Substitutions in a nanobody against a Holliday junction resolvase

The target was a Holliday junction resolvase from the TACK group: MPNTRYRKGYRFEVRVRKFLEGLGYKVFRSAGSKPLDLIAFSRDRIFFIECKVRVNRSTLKRSGSRIIELARGTNAKPLIAFRDENNKIRFYDPVENREYTIPYIRSIDKYI

The starting nanobody, numbered sequentially like the target, was: EVQLVESGGGLVQAGGSLRLSCVASGITIGNHLVAWYRQPPGNERDWVATIIKIYIFYADSVKGRFTVSRDNAKNTLYLQMNSLEPEDTATYYCWDNNRNIWGQGTLVTVSS

All structures and effects described here were computed, not measured by experiment.

The first mutant, N31R/I54P, had a far looser predicted grip than the starting design, which served as the template. In CDR1, Asn31 had only grazed the target's Gly73 and Thr74, while Ile54 in CDR2 had made a backbone hydrogen bond to its Lys34. The mutant could not be placed reliably. Proline lacks an amide hydrogen and restricts the backbone, so it may have disturbed CDR2.

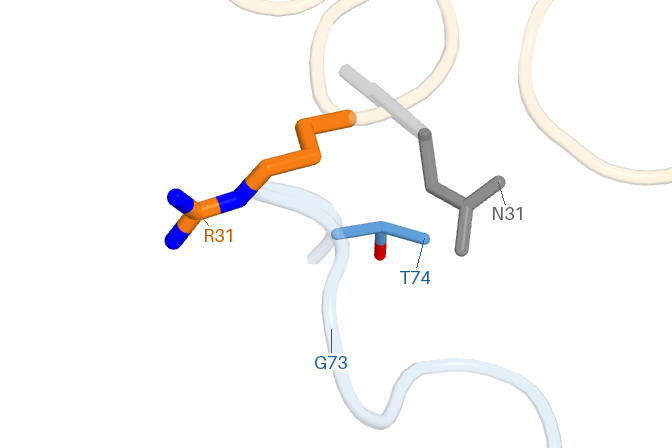
N31R near the target's Gly73 and Thr74, with the old side chain gray, the new one orange and target residues blue. Throughout, dashed lines are the polar contacts of just the one model drawn; the text follows the consensus of the predictions, so the two can differ.

Against the template, I52F/F57Y lost on predicted affinity. Both positions lie in CDR2: Ile52 had rested against the target's Ile46, Phe48 and Thr74, and Phe57 against its Phe28 and Ile39. No dependable complex emerged, though the larger side chains may have crowded this mostly hydrophobic surface.

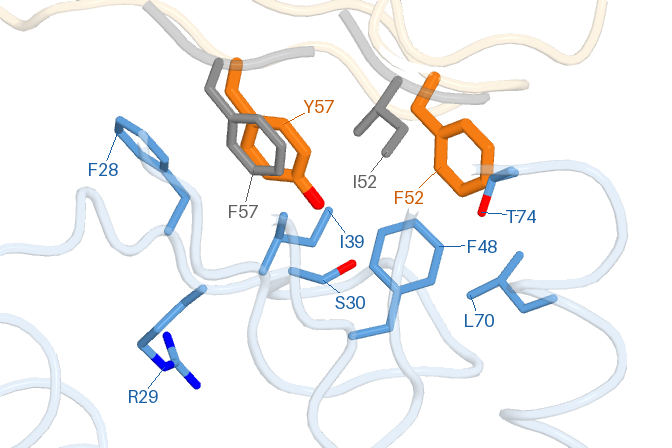
I52F/F57Y with the target's Phe28, Ile39, Phe48 and Thr74.

I52P/F57S was expected to weaken binding greatly. The same positions now carried smaller residues, and the binding geometry was again uncertain. A proline in place of the well-packed Ile52 was a plausible cause, but serine's share was unknown.

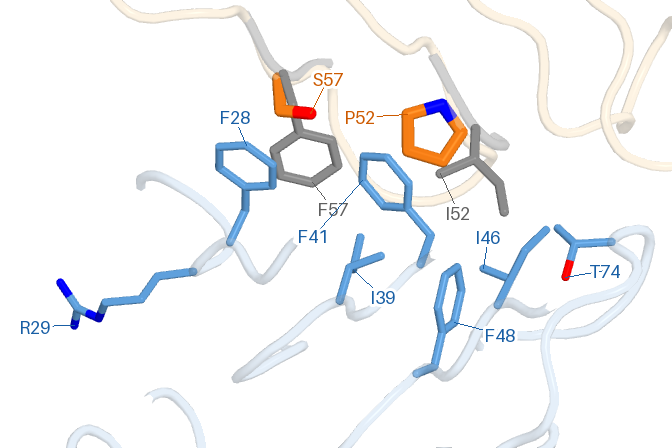
I52P/F57S laid onto the template's pose, with the target's Phe28, Ile39, Ile46 and Phe48.

The modelled grip of I56K/N97Q was tighter than before. Position 56 in CDR2 made no lasting contact with either side chain. In CDR3, Asn97 had touched the target's Ile46 and hydrogen-bonded to its Asn75 and Arg43 backbone. Gln97 kept these contacts, added a bond to the Ser42 backbone and leaned against Arg43. Its longer reach probably helped, although it was not tested alone. This mutant became the template.

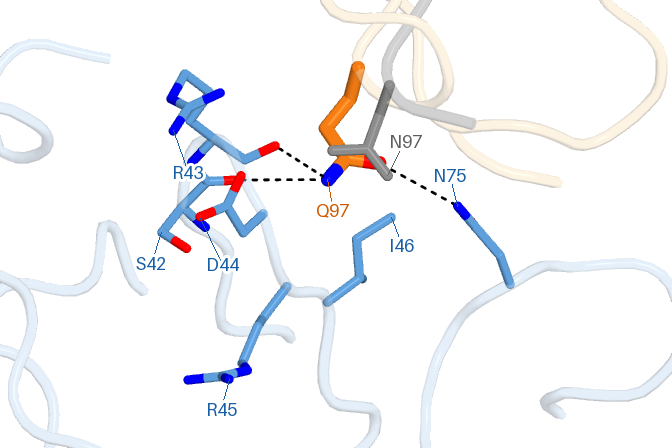
N97Q with the target's Ser42, Arg43, Ile46 and Asn75.

I52K/F57W fell far behind the new template in predicted affinity. No trustworthy pose was found. Lysine would have brought a charge to the target's hydrophobic Ile46 and Phe48, and tryptophan extra bulk to its Phe28, so either could have been costly.

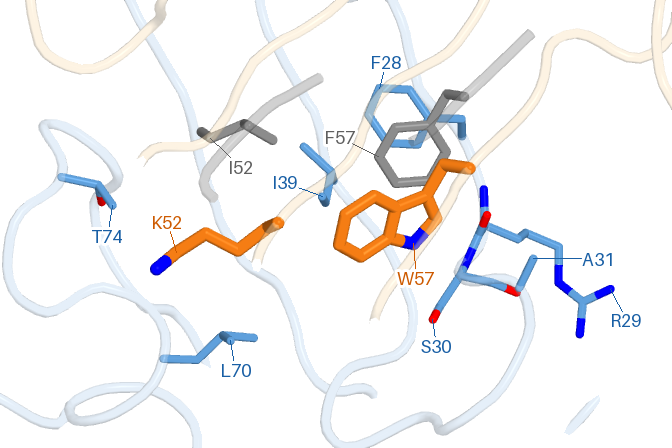
I52K/F57W with the target's Phe28, Ile39, Leu70 and Thr74.

F57K/N100Y was predicted to bind much more weakly. Lys57 still lay along the target's Phe28 and Arg29 but traded Ile39 for Ser30. In CDR3, Tyr100 kept the asparagine's contact with the target's Arg43 and also hydrogen-bonded to its Tyr111 backbone. A positive charge beside Arg29 may have outweighed that addition.

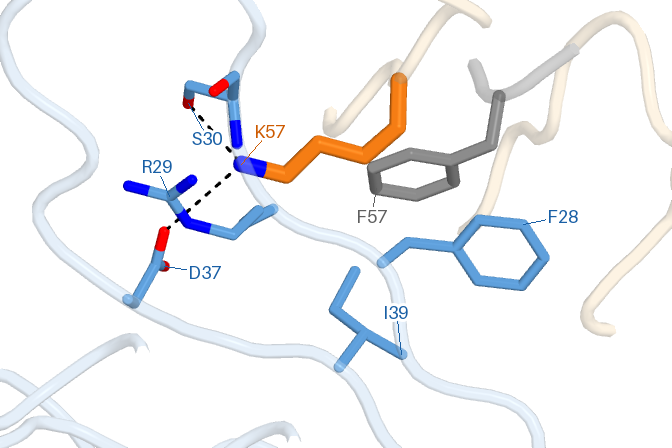
F57K with the target's Phe28, Arg29, Ser30 and Ile39.

Q97S/N100W had a looser computed hold than the template. The short Ser97 still bonded to the target's Asn75 but no longer reached Ile46 or the backbone of Ser42 and Arg43. Trp100 spread across the target's Arg43 and Asp44, and new contacts appeared elsewhere, apparently without making up the loss.

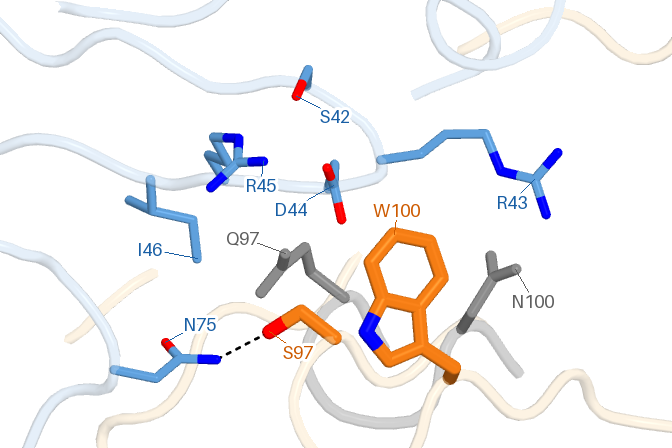
Q97S/N100W with the target's Ser42, Arg43, Ile46 and Asn75.

W95N/N98I lost heavily on predicted affinity. In CDR3, Trp95 had covered the target's Phe41, Arg43 and Ile112, and Asn98 had hydrogen-bonded to its Asn75. The mutant's placement was uncertain, but a small amide seemed a poor replacement for the broad indole ring.

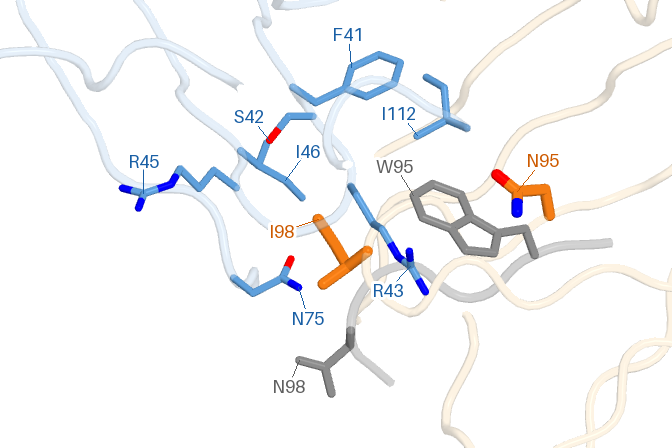
W95N/N98I with the target's Phe41, Arg43, Asn75 and Ile112.

Y55L/Q97M was expected to impair binding severely. In CDR2, Tyr55 had nestled among the target's Pro35, Leu36, Ile39 and Phe48, whereas leucine gave up Ile39 and touched Leu70. Met97 lay against the target's Asp44, Arg45 and Ile46 but made none of glutamine's hydrogen bonds, a likely part of the penalty.

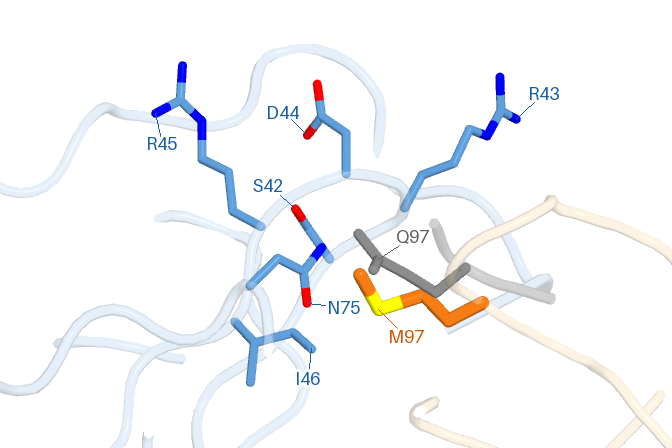
Q97M with the target's Ser42, Arg43, Asp44, Arg45, Ile46 and Asn75.

F57I/N98R gripped more tightly in the prediction. Ile57 kept the target's Phe28 and Ile39 but left Arg29, and Arg98 rested against Asn75 instead of hydrogen-bonding to it. The binder's His32 and Tyr55 picked up contacts with the target's Thr74 and Lys34, respectively. An aromatic ring at 57 was evidently dispensable, though neither substitution could be credited alone. Both passed into the template.

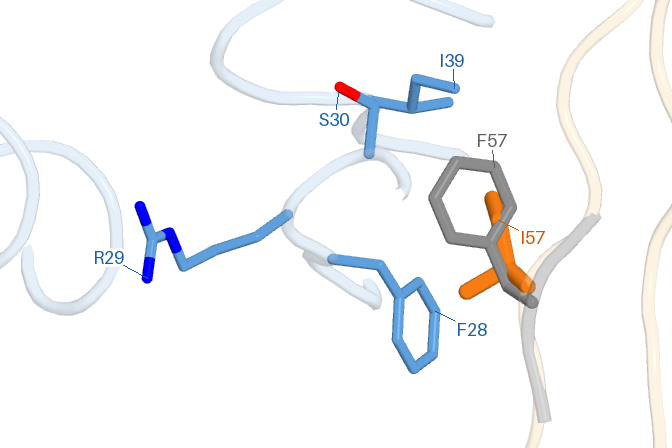
F57I with the target's Phe28, Arg29 and Ile39.

Against this template, I52T/K53E lost by a wide margin on modelled affinity. Lys53 in CDR2 had hydrogen-bonded to the target's backbone at Glu69, Leu70 and Arg72, near the end of a helix. The new complex was too uncertain to interpret, but glutamate cannot donate such bonds, and threonine offers less hydrophobic surface than Ile52.

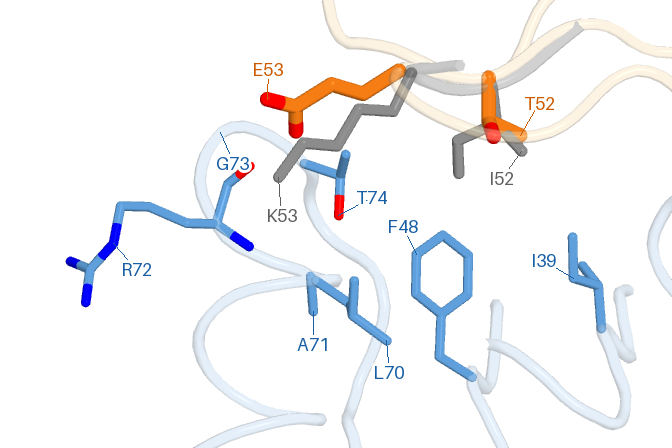
I52T/K53E laid onto the template's pose, with the target's Phe48, Leu70, Arg72 and Thr74.

I57Y/Q97R was expected to weaken binding sharply. Tyr57 retained the target's Phe28 and Ile39 and added Ser30. Arg97 bonded to the target's backbone at Arg43 and Asp44 but lost Ser42 and Asn75. It also lay against the target's Arg45, where like charges may have repelled.

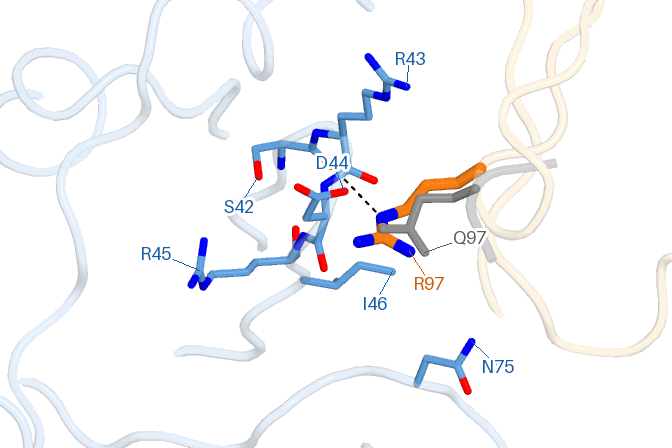
Q97R with the target's Ser42, Arg43, Asp44, Arg45 and Asn75.

The predicted hold of Y55R/Q97A was far looser than the template's. No reliable pose was obtained. Arginine would have put a charge near the target's hydrophobic Leu36, Ile39 and Phe48 and its positive Lys34, while alanine removed the amide that had bonded from position 97.

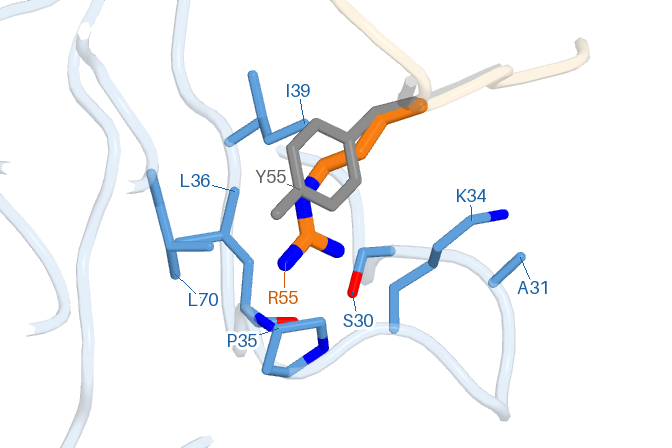
Y55R laid onto the template's pose, with the target's Lys34, Leu36 and Ile39.

K53R/Y55W roughly tied with the template on predicted affinity. Trp55 kept most of tyrosine's contacts, reached the target's Leu70 and hydrogen-bonded to its Lys34 backbone. Arg53 kept the backbone bond to Leu70, lost those to Glu69 and Arg72, and approached the like-charged Lys34. Gains and losses may have cancelled, and the template was retained.

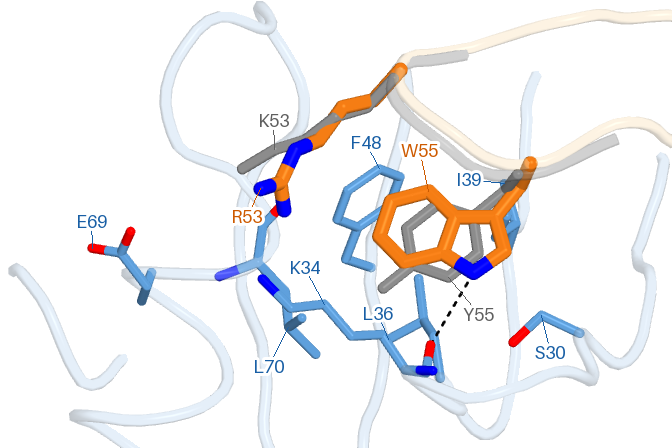
K53R/Y55W with the target's Lys34, Leu36, Phe48, Glu69 and Leu70.

I52N/Q97E was predicted to reduce binding greatly. Its position on the target remained unresolved. Asparagine made a hydrophobic contact site polar, and glutamate, although shaped like glutamine, cannot donate hydrogen bonds to backbone carbonyls.

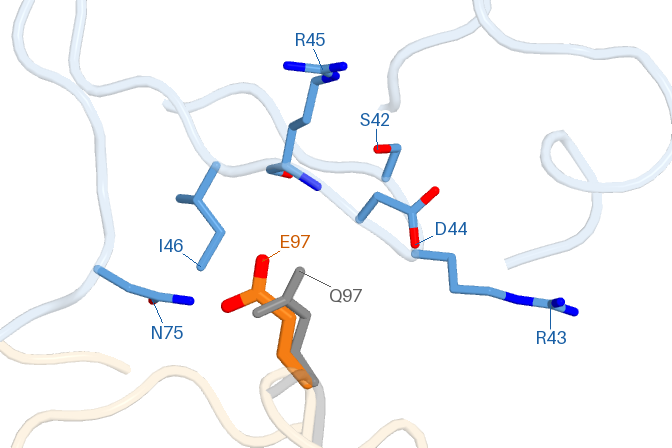
Q97E laid onto the template's pose, with the target's Ser42, Arg43 and Asn75.

V34M/I57G had a tighter computed grip than the template. Position 34 in CDR1 had no persistent target contact before or after. Gly57 gave up the target's Ile39 and only brushed Phe28, but the binder's Thr50 now met Phe28 and Phe41, and its Ile52 reached Ile39. A few contacts were lost elsewhere, including the bond from Lys53 to the target's Glu69. Removing a side chain may have let its neighbors settle closer, or Met34 may have acted indirectly. Both substitutions were kept.

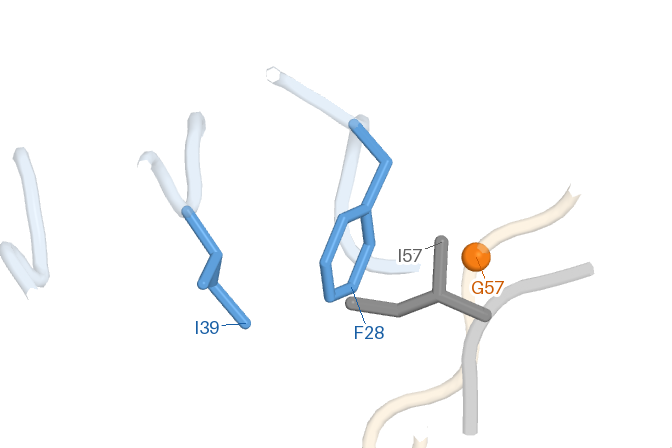
I57G with the target's Phe28 and Ile39.

That mutant was the best overall, with a confidently modelled interface and far stronger predicted binding than the starting design. It carried V34M/I56K/F57G/N97Q/N98R: EVQLVESGGGLVQAGGSLRLSCVASGITIGNHLMAWYRQPPGNERDWVATIIKIYKGYADSVKGRFTVSRDNAKNTLYLQMNSLEPEDTATYYCWDQRRNIWGQGTLVTVSS

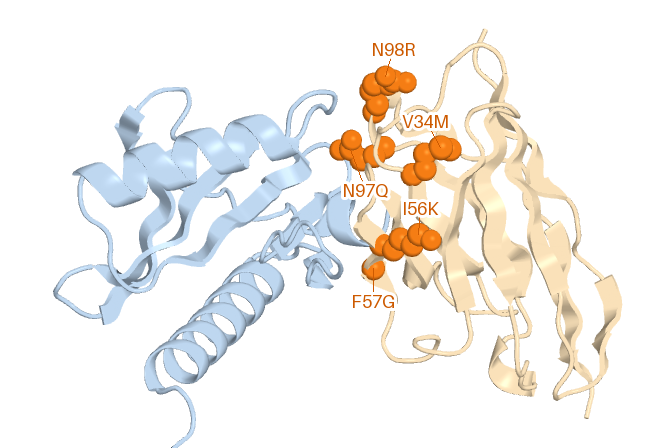
The final complex, with the target pale blue, the binder pale orange and side chains that differ from the start as orange spheres.

Taken together, the predictions favored hydrophobic cover for the target's strand residues Phe28, Ile39, Phe41, Ile46 and Phe48. The binder supplied it through Leu33, framework Trp47, Thr50, Ile52, an aromatic residue at 55 and Trp95. At the edges they favored hydrogen-bond donors for the target's backbone: Lys53 for Leu70 and Arg72, and the neutral Gln97 for Ser42 and Arg43. Position 57 needed no large side chain and was glycine in the best design.

Because substitutions came in pairs, the warnings were less certain for any single residue. The predictions disfavored replacing Ile52 or Trp95, proline in CDR2, charges on the hydrophobic patch, glutamate at 53, and short, nonpolar or charged residues at 97.